Interviewer: The starting design is a nanobody against a DUF732 domain-containing protein from Mycobacteroides abscessus.

The target sequence, possibly a single domain, is MIRSITAAVVLALAFSPKAFADALDDQFVEHLRSVGIKVADSHMLVGNTAKTVCQMSQMGYGRAILVGAVQQDYPEYSDQTAGRFVSVAINNYCPS

The nanobody starts as DVQLVESGGGSVQAGGSLRLSCAASGRLPSSTILAWFRQAPGKEREFVVAILLSNGVTSYADSVKGRFTISVDNAKDTVYLQMNSLKPEDTAVYYCAAIRINLRLGRFKYYWGLGTQVTVSS

Folding the sequences together gives this model.
Amino acid sequence: MIRSITAAVVLALAFSPKAFADALDDQFVEHLRSVGIKVADSHMLVGNTAKTVCQMSQMGYGRAILVGAVQQDYPEYSDQTAGRFVSVAINNYCPS
Amino acid sequence: DVQLVESGGGSVQAGGSLRLSCAASGRLPSSTILAWFRQAPGKEREFVVAILLSNGVTSYADSVKGRFTISVDNAKDTVYLQMNSLKPEDTAVYYCAAIRINLRLGRFKYYWGLGTQVTVSS
């Protein structure tokens, strides 16, 4: 009598675009915290900021402009902190 | 609302220089990015240079580095583009832009000038 009922839970996780996007934003916030960046904003809004940084980078804006733009939304970030934010954002959201 | 008016375009031989001006008719918050874009026939509008008003930081496209210089005259609310060592491939309509960015919402609010033609002949 062998009733193995390891139903393959086929992860028909609702593989929704929103769930995938939320996971990327959570991963991004974990990366920011791992390099010492304080994150007090919602993960979605921080993720949107980072996606926008990547978009600006692909449009040809240079790093110094990206850093300054981040500091307009997060004025508590030093030049160094905003620079790390830009680097992590590009690494996490830009296609390579 | 901000209105931007470019001037200084024209025709020049390769190796020559032109200076473009862009006058703003409205108040620009210090958080504004001022930029020049260009569009050659049959191509998409491309980034040339930007300056962040709050701290004067600039960024140039690789194709114009060392040849083009952006500057701002705060007293006149005017941005300039000095273009030196011009090449035929610099031929385009040049647009001044003022850019307000909401990073958190992913919104770009662009205010565009009408454009000024730059033609570089060989």

Numbering is sequential along each chain, without an antibody scheme. How does the design sit?

Designer: Every structure and binding effect here is a computed prediction, not a measurement. The nanobody covers a mostly helical surface. In CDR3, Leu103 nestles among the target's Thr49, Thr52, Ala69, Val70 and Asp73, with backbone hydrogen bonds to both threonines, and Arg104 makes a salt bridge to the target's Asp41. The nanobody's Phe47, Ala50 and Tyr110 gather around Tyr61 in a target loop, while CDR2 lies along the target from Gly62 to Gly68.

Interviewer: Each step edits the parent, meaning the best nanobody so far. What happens with Leu52 to Tyr in CDR2 and Ile101 to Met in CDR3?

Designer: Predicted affinity is much lower. In the parent, Leu52 rests on the target's Gly68 and Ile101 on its Met56, but the variant has no reliable placement. Glycine lets a partner come close to the helix, so tyrosine may be too bulky, though either edit could be responsible.

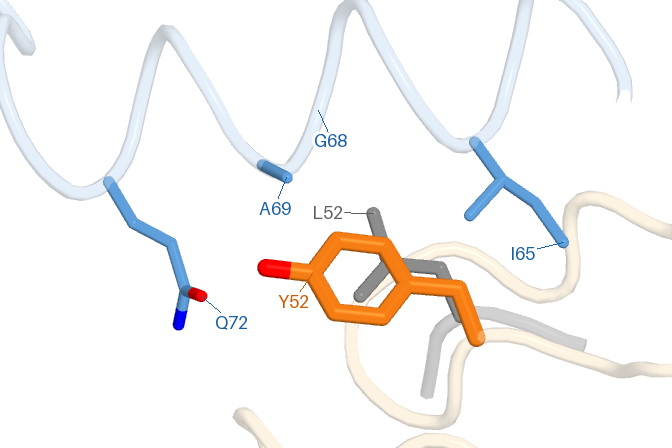
Leu52 to Tyr near the target's Ile65, Gly68, Ala69 and Gln72, with the old side chain gray, the new one orange and target residues blue. Here and below, any dashes link polar atoms that lie close in one sampled model; a bond that most other predictions lack is treated as absent in the text.

Interviewer: And Leu52 to Val with Ser59 to Val, both in CDR2?

Designer: The pair is predicted to impair binding severely, and the docking is again uncertain. Ser59 hydrogen-bonds to the backbone of the target's Gly62, which valine's side chain cannot do. Valine at 52 also has less reach than leucine. Either loss might matter.

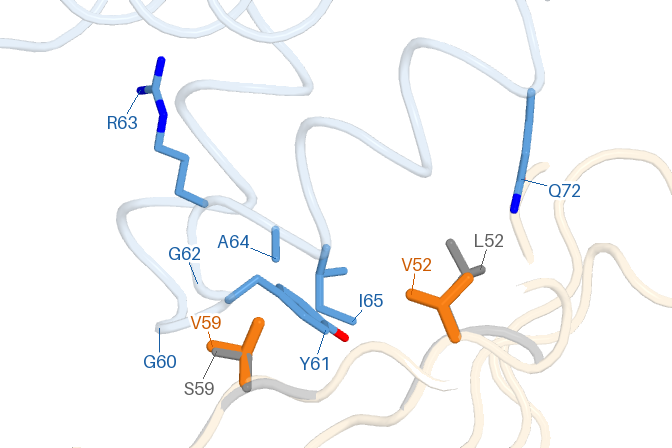
Ser59 to Val and Leu52 to Val, laid onto the parent's pose, near the target's Gly62, Ile65 and Gln72.

Interviewer: What about Phe108 to Ala in CDR3?

Designer: Predicted affinity is about the same, so the parent stays. The ring lies against the target's Thr52, Gln55 and Met56, while alanine makes no lasting contact, and Leu103 loses its hydrogen bond to Thr52. New contacts from the nanobody's Phe37 and Tyr110 to the target's Met59 may compensate.

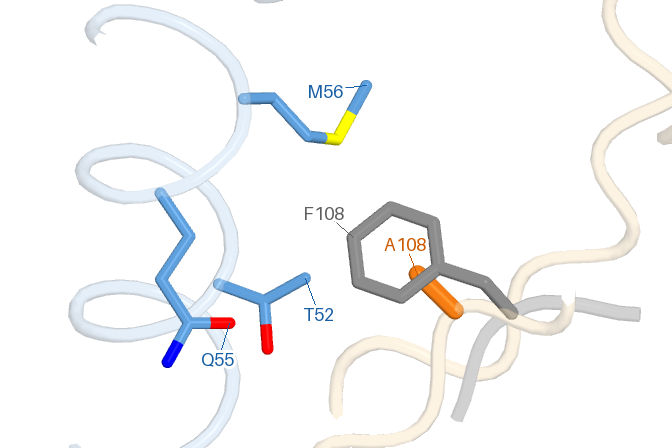
Phe108 to Ala beside the target's Thr52, Gln55 and Met56.

Interviewer: How about Ser31 to Tyr in CDR1 with Tyr110 to Gly in CDR3?

Designer: Binding is predicted to hold roughly steady. Tyr31 leans on the target's Gln72, which serine only grazes. Glycine gives up the hydrogen bond to the target's Tyr61, while the nanobody's Ile33 and Phe37 settle against that ring. Gains and losses may cancel, and neither edit is kept.

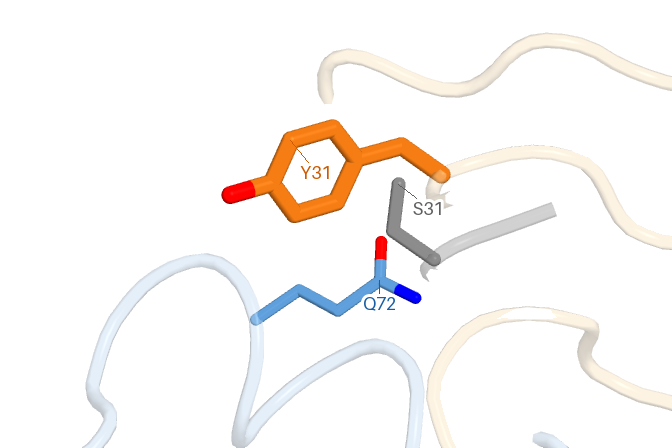
Ser31 to Tyr beside the target's Gln72.

Interviewer: What does Leu52 to Thr do alone?

Designer: It is predicted to diminish binding. Threonine loses the target's Gly68 and only brushes Ile65, and Leu103 slips off the target's Val70. A short, polar side chain seems to cover this patch of helix less well than leucine.

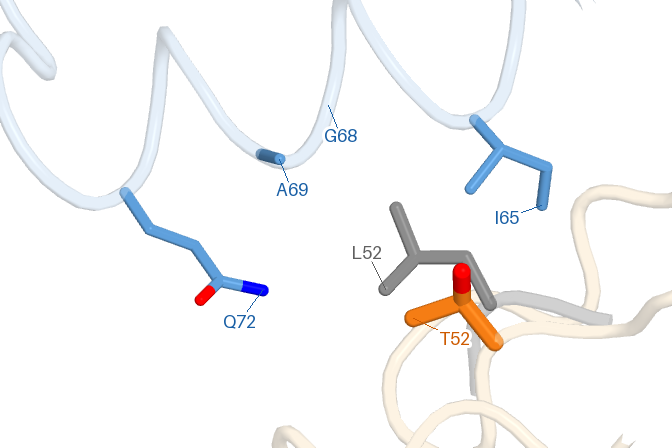
Leu52 to Thr near the target's Ile65, Gly68, Ala69 and Gln72.

Interviewer: Suppose Val57 to Ala in CDR2 accompanies Phe108 to Ala?

Designer: Predicted affinity hardly moves, and the parent stands. Ala57 keeps the target's Ala64 but lets go of Ile65, and Ala108 again sheds the ring's contacts. Elsewhere, Ile33 gains the target's Tyr61 and Tyr110 its Met59. Both edited positions appear to tolerate trimming.

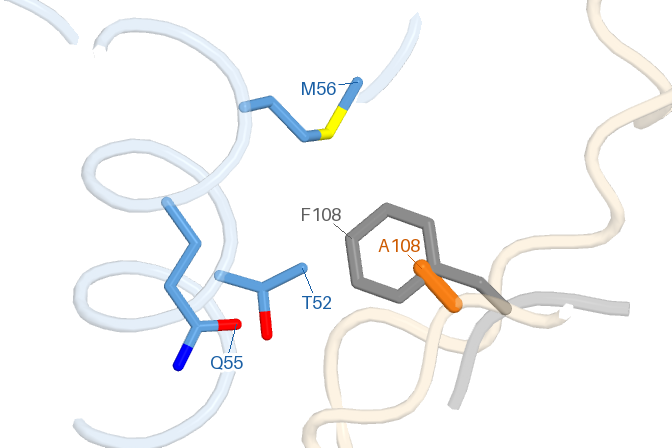
Phe108 to Ala with the target's Thr52, Gln55 and Met56.

Interviewer: And Leu52 to Arg with Leu103 to Asn?

Designer: Together they are predicted to diminish binding sharply, leaving no trustworthy model of the complex. Arginine brings a charge to the site facing the target's Gly68, and asparagine puts a polar amide where leucine meets its Ala69 and Val70. Both could be costly to bury.

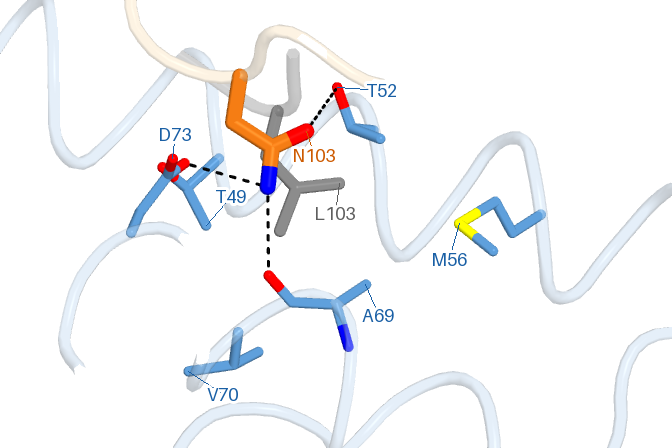
Leu103 to Asn among the target's Thr49, Thr52, Ala69, Val70 and Asp73.

Interviewer: What about Ile101 to Leu?

Designer: Predicted affinity is lower. Both isomers touch the target's Met56, but with leucine, Phe108 loses that methionine, and Leu103 loses the target's Val70 and its hydrogen bond to Thr52. Isoleucine branches nearer the backbone, which may help position the rest of CDR3.

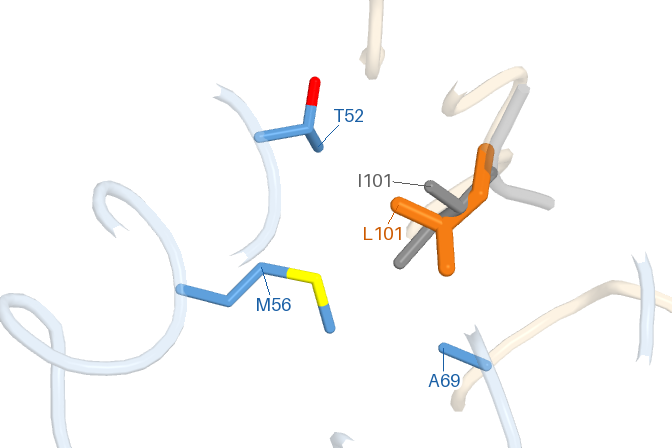
Ile101 to Leu near the target's Thr52, Met56 and Ala69.

Interviewer: How do Ile33 to Phe in CDR1 and Val57 to Tyr fare?

Designer: They are predicted to leave binding much as it is, so neither is kept. Phe33 presses on the target's Met56 and Ile65, which isoleucine only skims. Tyr57 keeps the target's Ala64, loses Ile65 and hydrogen-bonds to Asp79. Leu103, however, loses its backbone bond to the target's Thr49, perhaps offsetting the gains.

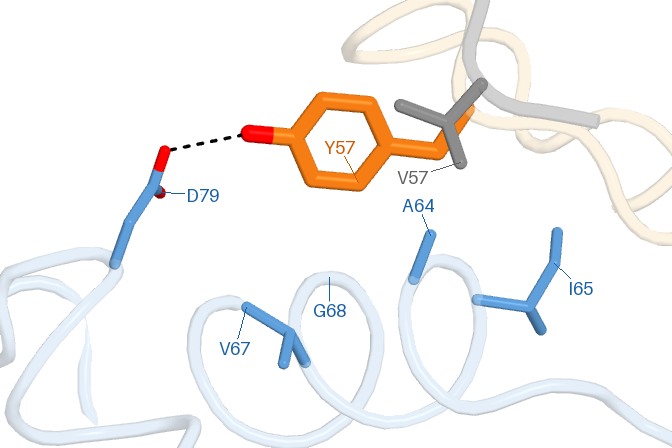
Val57 to Tyr near the target's Ala64, Ile65 and Asp79.

Interviewer: And Leu103 to Met?

Designer: Predicted affinity is essentially level, and leucine stays. Methionine fills the same hollow and also reaches the target's Met56, although the backbone bond to Thr49 is absent. The site seems to accept another hydrophobic side chain of similar size.

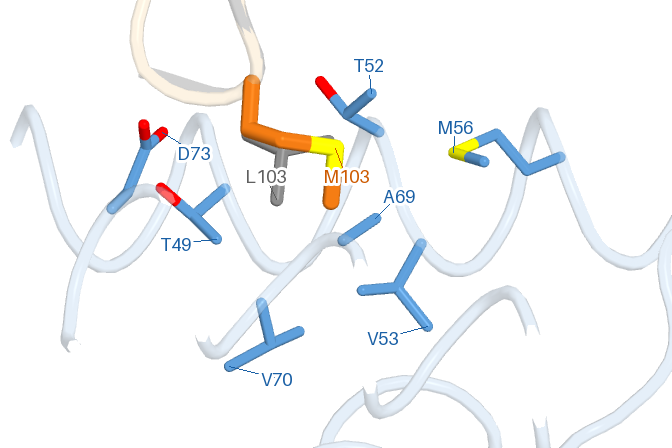
Leu103 to Met among the target's Thr49, Thr52, Met56, Ala69, Val70 and Asp73.

Interviewer: What comes of Ser54 to Ile in CDR2?

Designer: It is predicted to impair binding. Isoleucine sits against the target's Gln72, where serine makes only glancing contact, so the contacts don't explain the drop. A hydrophobic group may simply suit this polar edge poorly.

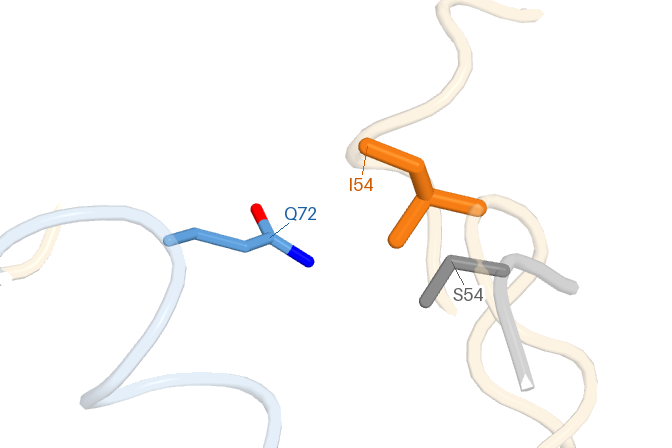
Ser54 to Ile beside the target's Gln72.

Interviewer: And Ile33 to Lys with Leu103 to Asn?

Designer: Predicted affinity is far lower, with no dependable binding arrangement. Lysine introduces a charge near the target's Met56, Tyr61 and Ile65, a largely nonpolar patch. Asn103 again removes leucine's hydrophobic bulk, which makes it a suspect, but it is never tested alone.

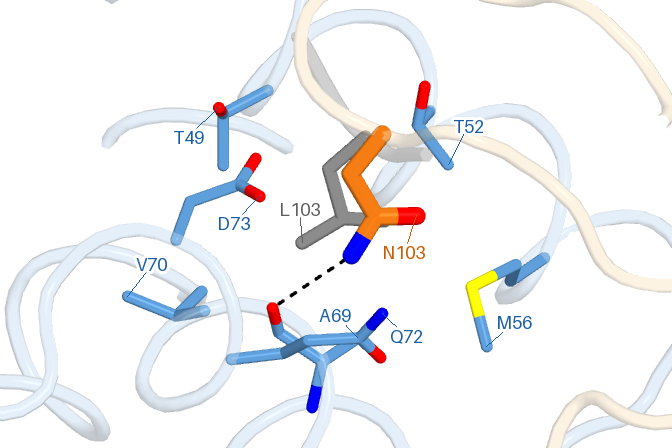
Leu103 to Asn near the target's Thr49, Thr52, Ala69 and Val70.

Interviewer: What about Leu52 to Phe with Leu103 to Ala?

Designer: This step is predicted to diminish binding. Phe52 spreads across the target's Ile65, Gly68, Ala69 and Gln72, so a ring can fit there, at least in this combination. Of leucine's partners, Ala103 retains only the target's Thr52. The emptied hollow probably outweighs the wider CDR2 contact.

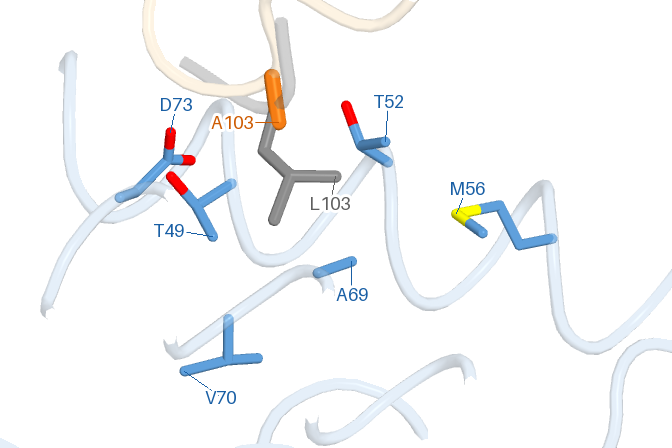
Leu103 to Ala among the target's Thr49, Thr52, Ala69, Val70 and Asp73.

Interviewer: What does Phe108 to Leu do?

Designer: It is predicted to boost binding, and the variant becomes the parent. Leucine keeps the target's Thr52 and Met56 while releasing Gln55. Ile101 shifts from the target's Met56 to Ala69, Arg104 gains its Tyr74 and Ile33 its Tyr61, though Leu103 loses its hydrogen bond to Thr52 and its packing against Asp73. Leucine may let the loop settle better than the ring does while keeping contact that alanine cannot.

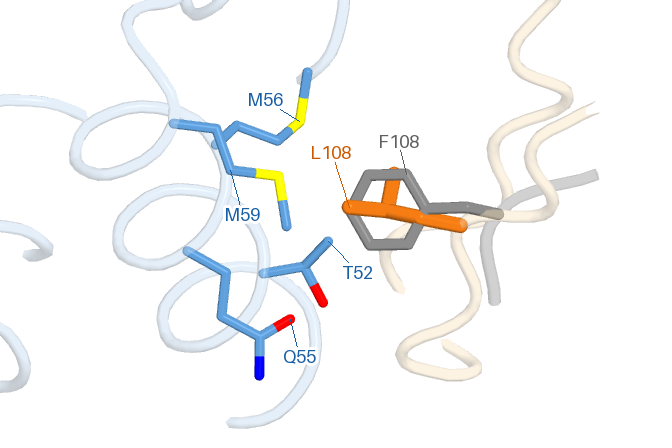
Phe108 to Leu beside the target's Thr52, Gln55, Met56 and Met59.

Interviewer: With Leu108 in place, what about Ile99 to Val and Arg107 to Ile, both in CDR3?

Designer: They are predicted to improve binding, and both join the parent. Position 99 only grazes the target's Tyr61 before and after, and Ile107 loses arginine's faint touch on Thr52. Leu103 regains its backbone hydrogen bond to that threonine. The benefit may come through loop shape, and neither edit can be credited separately.

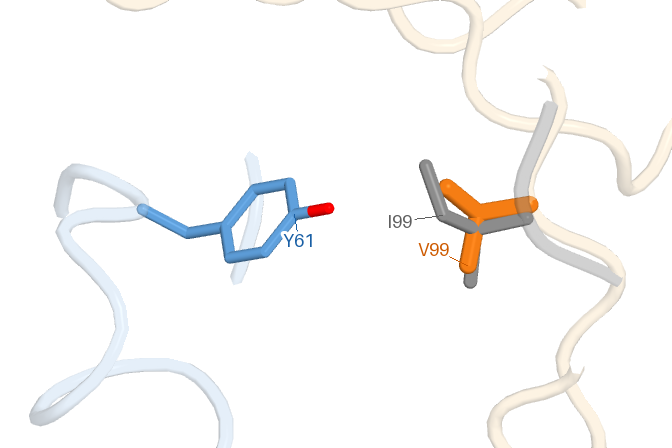
Ile99 to Val near the target's Tyr61.

Interviewer: And Val99 to Met with Asn102 to Thr, in the same loop?

Designer: Predicted affinity is much lower. Met99 reaches the target's Met56 and Tyr61, while Thr102 loses asparagine's light contact with Asp73. Val57 and Ser59 both come off the target's Ile65, and Ile101 leaves its Ala69. The longer methionine might wedge the surfaces apart, or threonine might reshape the loop.

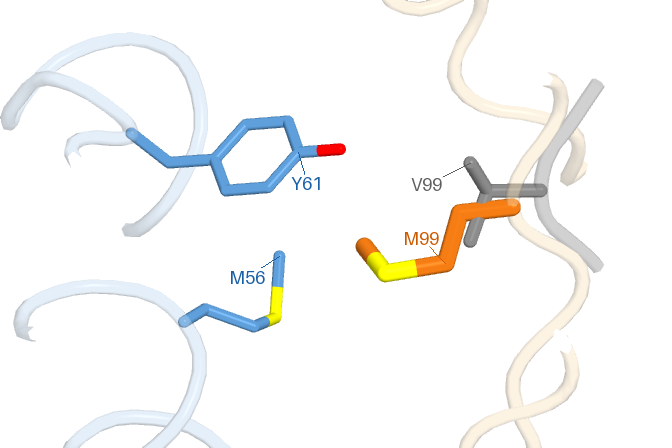
Val99 to Met near the target's Met56 and Tyr61.

Interviewer: What happens with Ser31 to Gln and Arg104 to Tyr?

Designer: The combination is predicted to impair binding heavily. Gln31 makes fuller contact with the target's Gln72. Tyr104 keeps Leu45 and Asp73 on the target, but loses Tyr74 and replaces the Asp41 salt bridge with a hydrogen bond. Leu103 also loses backbone bonds to the target's Thr49 and Asp73. Removing a positive charge from between aspartates is a plausible cause, though the edits aren't separated.

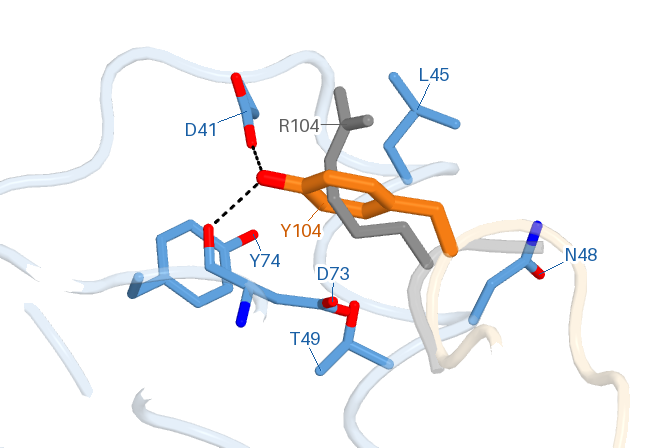
Arg104 to Tyr among the target's Asp41, Leu45, Asn48, Asp73 and Tyr74.

Interviewer: And Ser59 to Thr with Leu103 to Glu?

Designer: Binding is predicted to diminish greatly, and the variant's position is unresolved. Glutamate would put a negative charge in leucine's hollow, close to the target's Asp73. Threonine keeps a hydroxyl, but its methyl might crowd the target's Gly62 and Ile65, where Ser59 fits. Glutamate seems the likelier culprit.

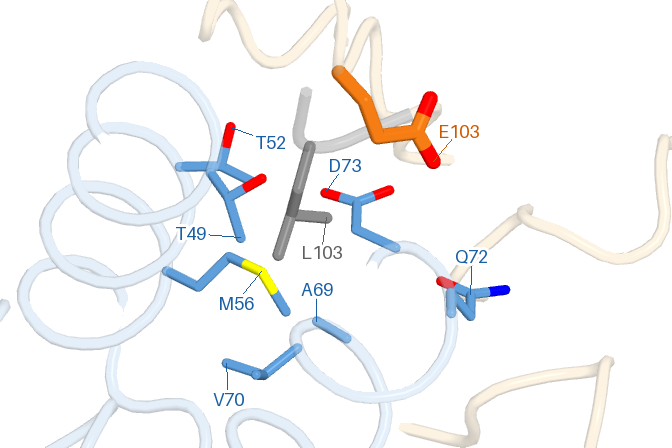
Leu103 to Glu among the target's Thr49, Thr52, Ala69, Val70 and Asp73.

Interviewer: Which design is best overall?

Designer: The one carrying Ile99 to Val, Arg107 to Ile and Phe108 to Leu. Its predicted affinity is far higher than the starting design's, and its interface is modelled with confidence.

Its sequence is DVQLVESGGGSVQAGGSLRLSCAASGRLPSSTILAWFRQAPGKEREFVVAILLSNGVTSYADSVKGRFTISVDNAKDTVYLQMNSLKPEDTAVYYCAAVRINLRLGILKYYWGLGTQVTVSS

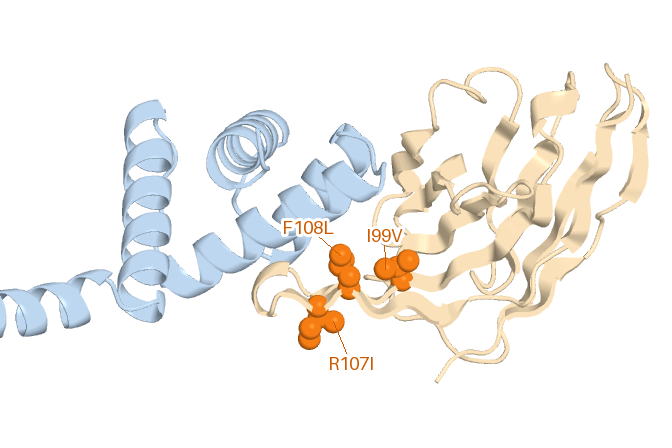
The whole final complex, with the target pale blue, the nanobody pale orange and side chains that differ from the start as orange spheres.

Interviewer: What does this target want from a binder?

Designer: The predictions favor a leucine-sized hydrophobic side chain at nanobody position 103, seated among the target's Thr49, Thr52, Ala69 and Val70, with Arg104 paired to the target's Asp41. Around that core, they favor isoleucine over leucine at 101, leucine at 108 against the target's Thr52 and Met56, and Val99 together with Ile107.

In CDR2, they favor Leu52 over the target's Gly68 and the small hydroxyl of Ser59 at its Gly62 backbone. The nanobody's Ile33, Phe47, Ala50 and Tyr110 surround the target's Tyr61, although Tyr110, like Val57, appears replaceable.

The models argue against threonine at 52 and isoleucine at 54. Less directly, since these come from paired edits, they argue against tiny, polar or charged side chains at 103 and against losing the charge at 104. Added contact alone does not raise predicted affinity here, and the edits that are kept all shrink side chains in CDR3.